A tryptophan sits in an exposed-looking run of loop residues, with a leucine just before it and a valine and a phenylalanine just after. It marks the site addressed here on a THUMP domain-containing protein from Strongyloidoidea, whose sequence may represent just one domain. The binder is an 87-residue minibinder. All the structures and binding effects below are computed, so however plausible they look, none has been measured.

The target: MGGPPTKKRKQTYNHNVGANKRVESGIFGLFFTCDGHEKQAVGEAKSLIDDAVQEMGLVNTSIEEDDKTKGEENNPKEEKEEDIVDALAKEIAAENDKSKRGNKLWSRQQPTGCKNSIFLTTPQITNSKDIYNICDKIVHKCQESLNTRYLQRIEPVEVTCEVNETTIEENIKALIDDHFREDLWVDFRPTFAINFRSRNNGKIKKNWVIEMIGSYMKENYKHLRVDLNKPNLMINVSIVCRSALLGIVQSYSERRKLSLRPNSEAELNAKMNREKDKVEEVAVKEDAKSEAETEAC

The starting binder: MMIKKKNEEGYTEMVFQLRAKNGRRLSEEEIKELRRRLKEAIERVFGKLPKASLWELEREFQEAAKKVIEEYEKKGIEIRSYVFKED

Predicted starting complex, target first:
């Protein structure tokens, strides 16, 4: 019987063997890591995305304006302004509201082929740059208070592509040009750094990525400086199995590498600040090397 | 485009990335007008905020610049904002 009604959903792994374990190319979304409990972590991530989209998208775009909400009759039949018995019913309505909102999920999971690694695309959002604003709201919310139990970090992903040197090079160079174009940054020269992480893939090597991007920046963006400690923009390349996830992240260090743990937990990790002070004084290049390897993505 | 403001903790940089949706470069006149409009909009925030976290500054500056950003969106010009702190 093992067949829930998901037959139509198919676990289409049988159908698209090679593609069932990878993030699609040419899309955008949000990449999360978690500490086990992937199913629950996915639920947490979807809820965070829904809240962020509601906070930003529903205010200035008519996404789900609920034309049909008026279908319940825009004349409320005088709910008896008194709402008296509703001290309790208010609480029930609030929970009911959350349940209805859960039916309007803005994100769809795609398999990454890696444990504790979650990719959620946002099909109803058409501007890939909006992924950065969604990411920022999630990070801010999670760092100000406990909002998630299992999620660890987030990465905004503006472009996904296949894992081979030619395709990664073409896509990351285009992304760099789109974000570092001189005419976009009047009177400002952003500093940058390069972040590379690979999971379940040995085909793309860190040294190749660092040298390829570094050479491109040196040749085409000669006025820009590298800052390994507090780059204004982090050029982020993440490999998960057979997919490359690319993005440009602002204020990476100031935002604690996009951790989704609250600042109160960060205070418990105040010893990490001692580590940063040592890295600043001792050897910066060693920090860059270990950072690429020790990140649990 | 950068607008720099000093406060008790040093300098805060409000950086605006200006992008015409049709890919053209903005003229010097457009940049000059945008600089004036955005600077005026956010200076009131600096006058009221003696100190703030990075996230509070980003939120306040985005809200202060919201009217200008919305106006230029109608003209096909995207404005994205960033806040950086200098130590």
């Amino acid at each position: 019987m093992g067949g829930p009604p998901t037959k139509k959903r198919k676990q289409t792994y049988n159908h698209n063997v090679g593609a069932n374990k990878r993030v699609e190319s040419g899309i955008f979304g949000l990449f999360f890591t978690c500490d086990g409990h992937e199913k629950q972590a996915v639920g947490e991530a979807k809820s965070l995305i829904d809240d962020a989209v509601q906070e930003m998208g529903l205010v200035n775009t008519s996404i789900e304006e609920d034309d049909k909400t008026k279908g319940e009759e825009n004349n409320p039949k005088e709910e008896k302004e008194e709402d008296i018995v509703d001290a309790l019913a208010k609480e029930i309505a609030a929970e009911n509201d959350k349940s209805k909102r859960g039916n309007k999920l803005w994100s769809r999971q795609q398999p990454t082929g890696c444990k504790n690694s979650i990719f959620l695309t946002t099909p109803q959002i058409t501007n890939s740059k909006d992924i950065y604003n969604i990411c920022d709201k999630i990070v801010h919310k999670c760092q100000e208070s406990l909002n998630t139990r299992y999620l660890q970090r987030i990465e905004p992903v503006e472009v996904t592509c296949e894992v081979n040197e030619t395709t990664i090079e073409e896509n990351i160079k285009a992304l760099i040009d789109d974000h570092f174009r001189e005419d976009l940054w009047v009177d400002f020269r952003p500093t940058f750094a390069i972040n590379f992480r690979s999971r379940n893939n040995g085909k793309i090597k860190k040294n190749w990525v660092i040298e390829m991007i570094g050479s491109y920046m040196k040749e085409n963006y000669k006025h820009l400086r590298v800052d390994l400690n507090k780059p204004n923009l982090m050029i982020n390349v993440s490999i998960v199995c057979r997919s490359a996830l690319l993005g440009i992240v602002q204020s990476y260090s100031e935002r604690r590498k996009l951790s989704l743990r609250p600042n109160s937990e960060a205070e418990l990790n105040a010893k990490m600040n001692r580590e940063k002070d040592k890295v600043e004084e001792v050897a910066v290049k060693e920090d860059a090397k270990s950072e690429a390897e020790t990140e649990a993505c | 485009m950068m607008i720099k403001k000093k406060n008790e903790e040093g300098y805060t940089e409000m950086v605006f990335q200006l992008r015409a949706k049709n890919g053209r470069r903005l003229s010097e006149e457009e940049i000059k007008e945008l600089r004036r409009r955005l600077k005026e909009a956010i200076e009131r925030v600096f006058g009221k905020l003696p100190k703030a976290s990075l996230w509070e500054l980003e939120r306040e500056f985005q809200e202060a610049a919201k009217k200008v950003i919305e106006e230029y969106e109608k003209k096909g010009i995207e404005i994205r904002s960033y806040v950086f702190k200098e130590d």

At the start, the binder's second and third strands meet the target around Trp185, with its two helices adding contacts. Residues numbered above 87 always belong to the target, and the rest to the binder. Each variant is compared with the parent, the best design so far.

## Positions 15 and 85

Would V15A/K85L hurt the binder's grip? Val15, on the second strand, packs against the target's Trp185 and Phe188, while Lys85, on the third, only grazes Lys230.

No, predicted binding holds about steady, and the parent stays. Ala15 still reaches both rings. Leu85 rests against Glu254 and forms backbone hydrogen bonds to it and Lys230, to no evident benefit.

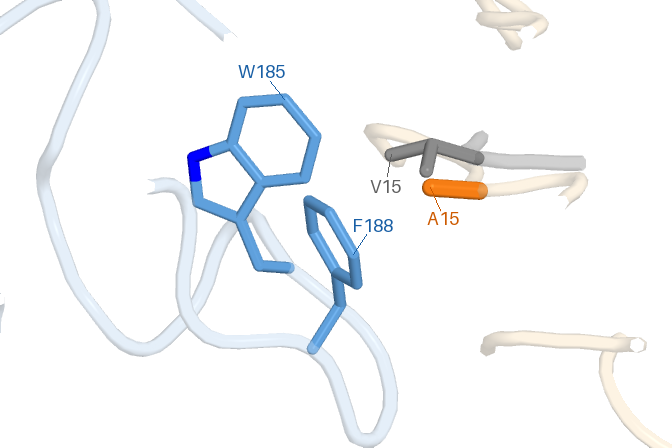
V15A beside the target's Trp185 and Phe188, with the old binder overlaid on the new pose: old side chain gray, new orange, target residues blue. In every panel, a dashed line is a polar contact in that particular model; only those that persist from model to model count as bonds in the text.

## Position 15 alone

How should V15A by itself rank? It trims two methyl groups from the valine facing Trp185 and Phe188.

Its predicted binding is about level with the parent's, so it is not kept. Alanine preserves both contacts, suggesting that a small nonpolar side chain is enough here.

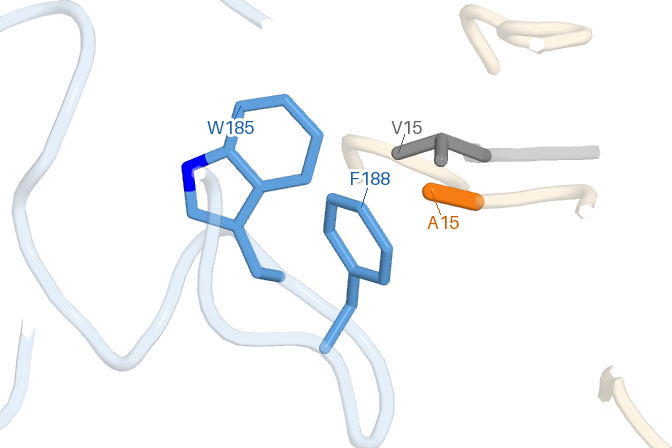
V15A near Trp185 and Phe188, with the old binder overlaid on the new pose.

## Alanine and two lysines

What's the verdict on V15A/R25K/R35K? Besides Val15, this changes Arg25, a loop residue lying against the target's Asp183, and Arg35, which forms a salt bridge from the first helix to Asp187.

Favorable: predicted binding improves, and this becomes the parent. Lys35 keeps the salt bridge and adds packing against Val186, while Lys25 has no steady contact. The binder's Phe16 gains a backbone hydrogen bond to Val186. Since V15A alone was neutral, one or both lysines probably contribute.

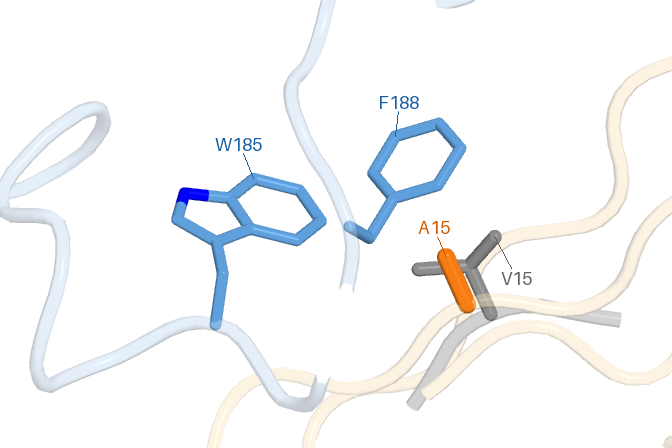
V15A with the target's Trp185 and Phe188.

## Positions 16 and 18

Would F16L/L18M loosen the hold? On the second strand, Phe16 and Leu18 pair their backbones with the target's Val186 and Leu184, respectively. Leu18 also packs against Val186.

Yes, binding is predicted to weaken. Both backbone pairings survive, and Leu16 now touches Val186 while Met18 does not. The original side chains may support this strand better, though the two changes cannot be separated.

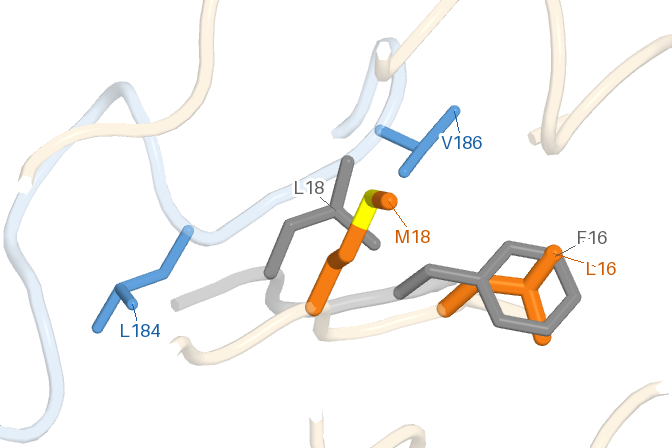
F16L/L18M alongside Leu184 and Val186.

## Positions 1 and 82

Where does M1F/Y82T rank? Met1 packs against Val186 and shares a backbone hydrogen bond with it. Tyr82, on the third strand, lies against Trp185 and Gln250.

Far below the parent in predicted binding. Phe1 keeps the methionine's contacts. Thr82 still touches Gln250 and hydrogen-bonds to Ser251, but loses Trp185. The pose shifts, and Ala15 leaves Trp185 too. Losing the tyrosine's broad ring against the tryptophan is the likelier cause.

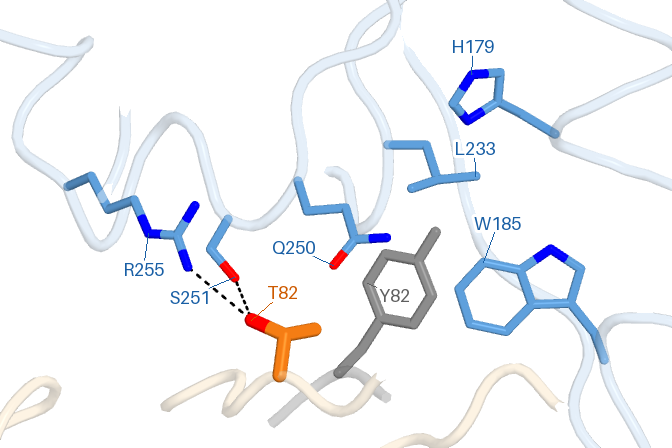
Y82T among target residues including Trp185, Gln250 and Ser251.

## Three strand positions

What should we make of A15V/Q17I/Y82D? All three old residues touch Trp185. Ala15 also meets Phe188, Tyr82 meets Gln250, and Gln17 packs against Leu184 and hydrogen-bonds to the backbone of His179.

Predicted binding is far weaker, with no reliable pose to inspect. Valine was tolerated at 15 earlier, so suspicion falls on the others. Isoleucine's side chain cannot hydrogen-bond, and aspartate puts a charge where a ring met Trp185.

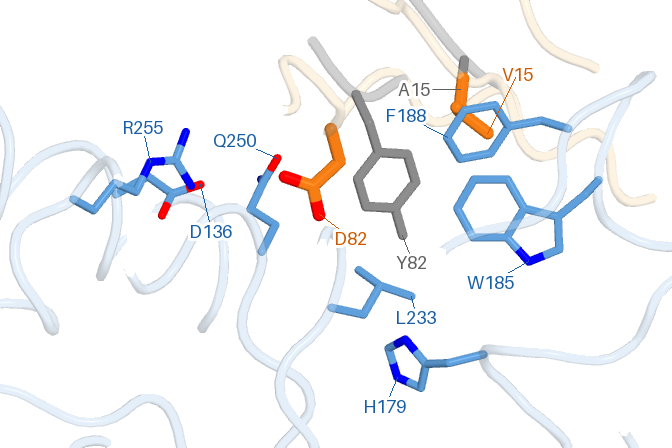
Y82D and A15V laid onto the parent's pose, near Trp185, Phe188 and Gln250.

## Positions 13 and 35

Would E13Y/K35R cost the binder anything? Glu13 rests against the target's Phe188, and Lys35 combines Val186 packing with the Asp187 salt bridge.

Yes, the computed grip weakens. Tyr13 keeps Phe188 and adds a hydrogen bond to Asn232. Arg35 keeps the salt bridge but gives up Val186. That fits a preference for lysine at 35, although the tyrosine could also be responsible.

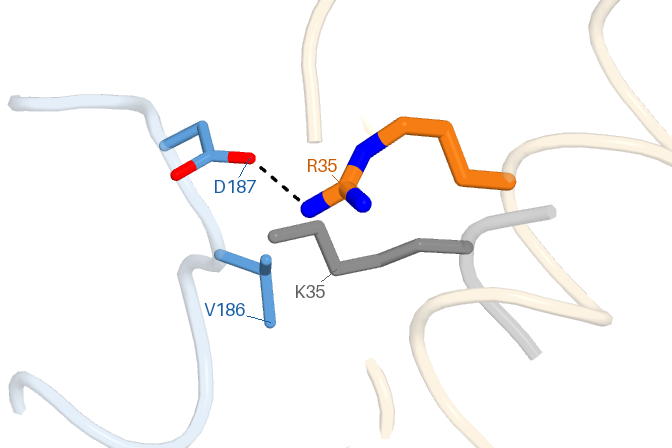
K35R next to Val186 and Asp187.

## Lysine and tyrosine on the second strand

How does F16K/L18Y compare with the parent? Phe16 and Leu18 make the backbone pairings with Val186 and Leu184, and the leucine also leans on Val186.

It ranks far lower in predicted binding, and no dependable pose emerges. A charge at 16 and a bulky polar ring at 18 may disturb the nonpolar packing that holds this strand against the target.

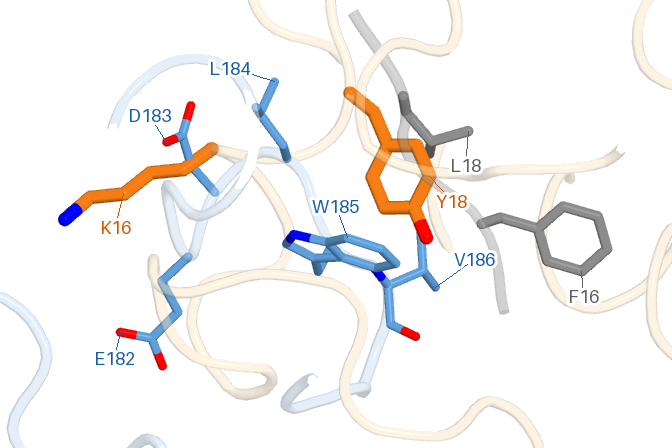
L18Y and F16K laid onto the parent's pose, along the target's Leu184, Trp185 and Val186.

## The ring at position 55

What's the call on W55F? Trp55, on the second helix, spreads across the target's Asp136, Val139, His140 and Arg255.

Favorable: the modelled binding strengthens, and W55F joins the parent. Phe55 touches only His140, while the binder's Arg19 and Lys25 gain packing against Asp178 and Asp183. The smaller ring may let the binder settle more comfortably, though the contacts alone do not explain the gain.

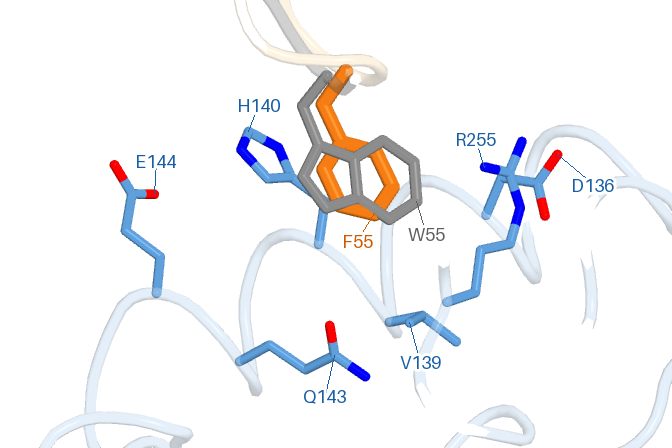
W55F facing target residues including Asp136, Val139, His140 and Arg255.

## Positions 15, 25 and 65

Would A15P/K25R/A65S hurt the grip? Ala15 meets Trp185 and Phe188, Lys25 lies against Asp183, and Ala65, on the second helix, has no lasting target contact.

Yes, weaker binding is predicted. Pro15 still touches both rings, Arg25 lets go of Asp183, and Ser65 stays clear of the target. Proline lacks a backbone NH and suits strands poorly, making it a plausible but unproven culprit.

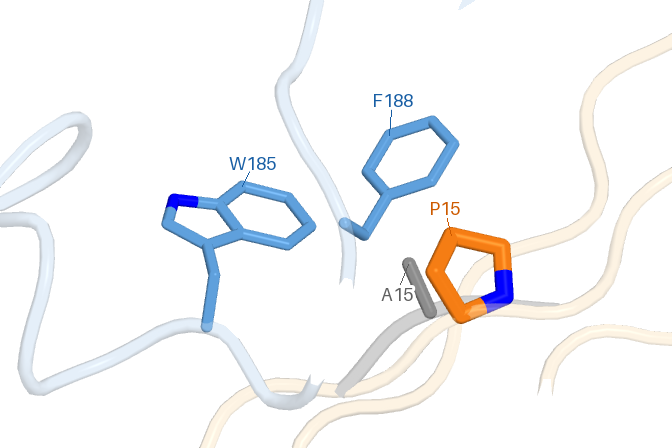
A15P beside Trp185 and Phe188.

## Positions 19, 55 and 78

How should R19M/F55L/E78R be ranked? Arg19 engages the target's Asp178 through a salt bridge and a hydrogen bond to its backbone, and packs against Leu184. Phe55 touches His140. Glu78, on the third strand, hydrogen-bonds to Asn127 and lies against Lys129.

Far below the parent in expected binding, without a trustworthy pose. Methionine cannot form the salt bridge, leucine removes a ring, and Arg78 would bring positive charge toward Lys129. Any of these could matter.

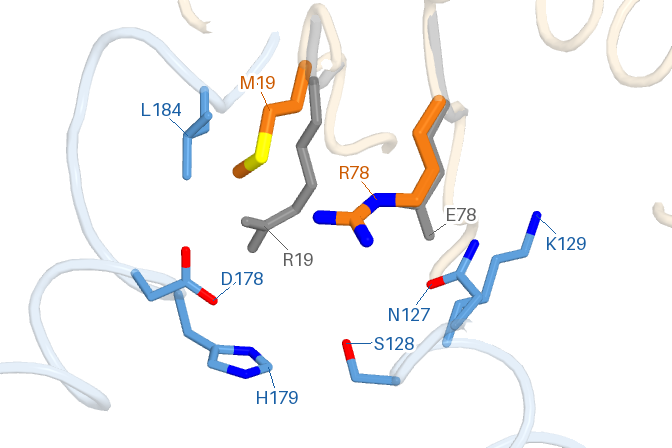
R19M and E78R laid onto the parent's pose, near Asn127, Lys129 and Asp178.

## Position 78 alone

What's the verdict on E78L? It replaces only the glutamate that meets Asn127 and Lys129.

Unfavorable, with a large drop in predicted binding. Leu78 makes no stable target contact, and the binder's Arg80 loses Lys129 as well. This polar patch seems to suit a hydrogen-bond acceptor with negative charge, which neither leucine nor arginine supplies.

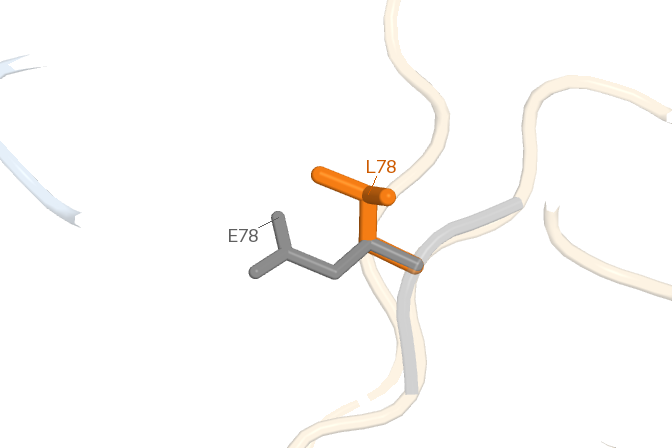
E78L with the old binder overlaid on the new pose and no target residue close enough to draw.

## Positions 8 and 31

Would E8G/I31K weaken the hold? Glu8 sits in a loop with no steady target contact, and Ile31, on the first helix, just brushes Val186.

No, it is predicted to improve binding, and both changes carry forward. Lys31 hydrogen-bonds to the backbone of Asp183 and Trp185 and packs against Val186, while Gly8 makes no lasting contact. Lysine's hydrocarbon stem and charged tip suit a valine flanked by backbone carbonyls. It is the likelier contributor, though it is not tested alone.

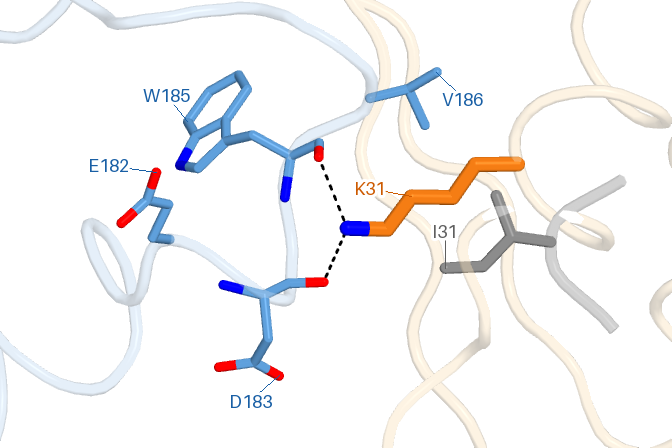
I31K with the target's Asp183, Trp185 and Val186.

## Neighbors at 15 and 16

Where does A15P/F16I stand? In the current parent, Ala15 touches Phe188, and Phe16 both pairs with Val186 and packs against it.

Far below the parent, by prediction. Ile16 keeps both interactions and Pro15 even adds Trp185, so the contacts do not account for the drop. Strain from proline in the strand would fit both variants that carry it, but losing the phenylalanine may also count.

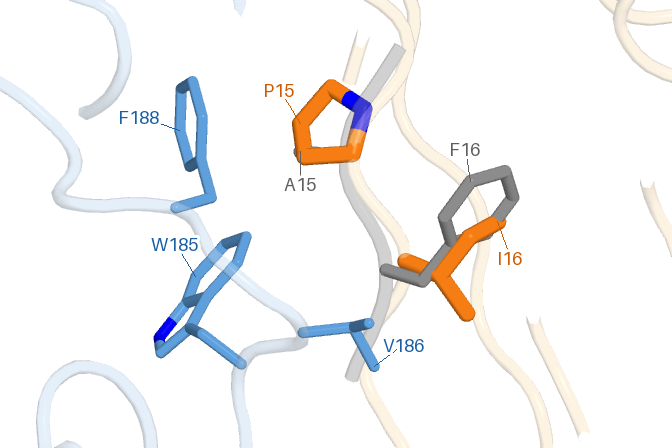
F16I and A15P near Trp185, Val186 and Phe188, with the old binder overlaid on the new pose.

## Along the third strand

How does S81H/F84L/E86W fare? Phe84 packs against Phe188 and Asn232, while Ser81 and Glu86 only skim Gln250 and Lys230, respectively.

Unfavorably, with weaker predicted binding. His81 has no steady contact, Leu84 keeps both partners and gains a backbone hydrogen bond to Ser251, and Trp86 lands on Glu254 and Arg255. The binder's Glu58 loses its salt bridge to Arg255 and sits near the like-charged Asp136, which may outweigh the added packing.

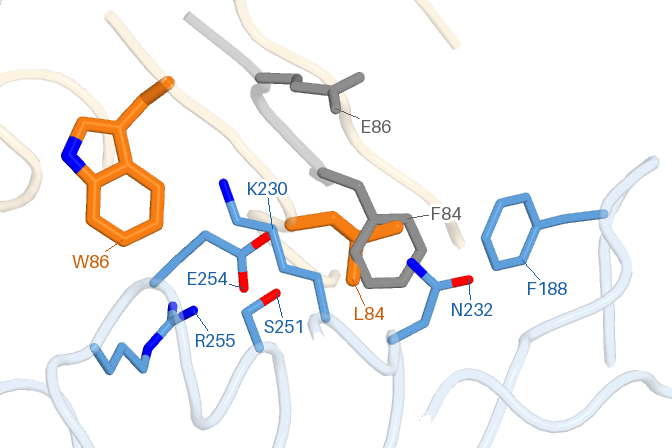
F84L and E86W among target residues including Phe188, Asn232, Glu254 and Arg255.

## Positions 13 and 16

Would E13F/F16M harm binding? Glu13 lies against Phe188, and Phe16 holds Val186 through backbone pairing and packing.

Yes, the predicted hold weakens. Phe13 keeps its contact with Phe188, while Met16 retains the pairing but not the packing. Every replacement of Phe16 has come in a poorer variant, hinting that its ring matters, though it was never changed alone.

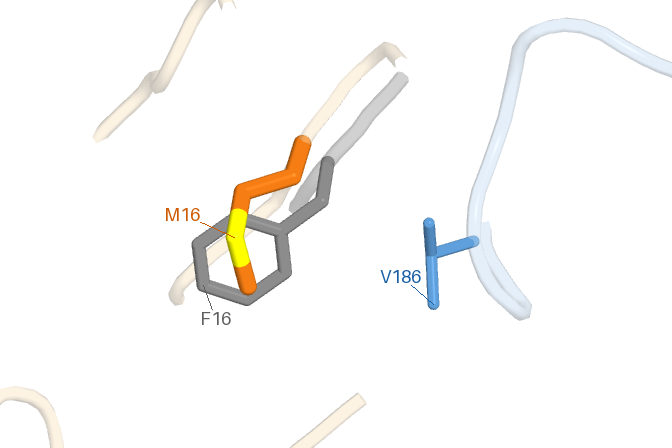
F16M beside the target's Val186.

## Positions 19, 25 and 85

How should R19Y/K25P/K85R rank? Arg19 grips Asp178 and packs against Leu184, despite the target's positive Lys129 nearby. Lys25 touches Asp183, and Lys85 grazes Glu254.

Far below the parent in computed binding. Tyr19 makes only glancing contacts, Pro25 leaves Asp183, and Arg85 gains a backbone hydrogen bond to Glu254. Lys31 also loses its hold on Trp185 and Val186. The missing Asp178 salt bridge is a likely cause, consistent with the R19M-containing variant.

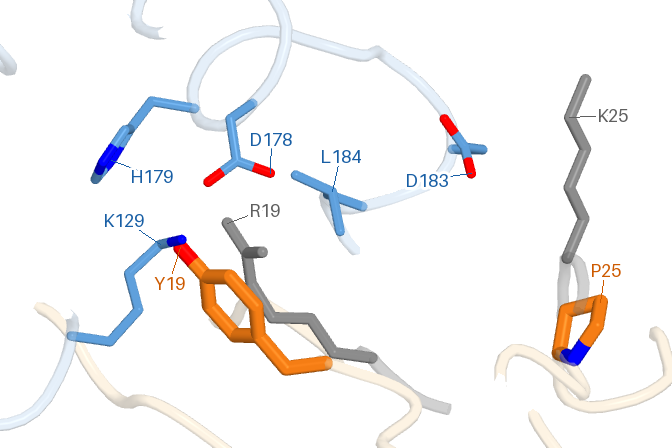
R19Y and K25P near Lys129, Asp178, Asp183 and Leu184.

## What this target wants

The best design carries E8G/V15A/R25K/I31K/R35K/W55F. It has a confidently modelled interface and is predicted to bind far better than the start.

Its sequence: MMIKKKNGEGYTEMAFQLRAKNGRKLSEEEKKELKRRLKEAIERVFGKLPKASLFELEREFQEAAKKVIEEYEKKGIEIRSYVFKED

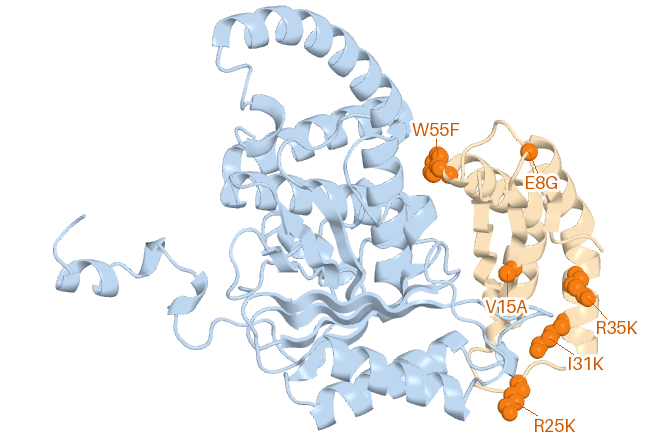
The final complex, with the target pale blue, the binder pale orange and side chains that differ from the start as orange spheres.

The predictions favor a binder strand that pairs its backbone with the target's Leu184 and Val186, using Phe16 and Leu18, with alanine or valine at 15. Around it, they favor Gln17 reaching the backbone of His179, and aromatic rings at 82 and 84 against Trp185 and Phe188.

Polar partners complete the interface: Arg19 for Asp178, Glu58 for Arg255, and lysines at 31 and 35 that lie against Val186 while reaching the loop's backbone and Asp187. The single-change variants favor phenylalanine over tryptophan at 55 and glutamate over leucine at 78, although Glu78 is not among the final model's contacts.

The predictions argue against proline at 15, a small polar residue at 82, an uncharged one at 19, and new rings at 13. Those warnings all come from combined changes, so they are less certain. Extra contacts alone are a poor guide, since several variants gain them and still lose predicted binding.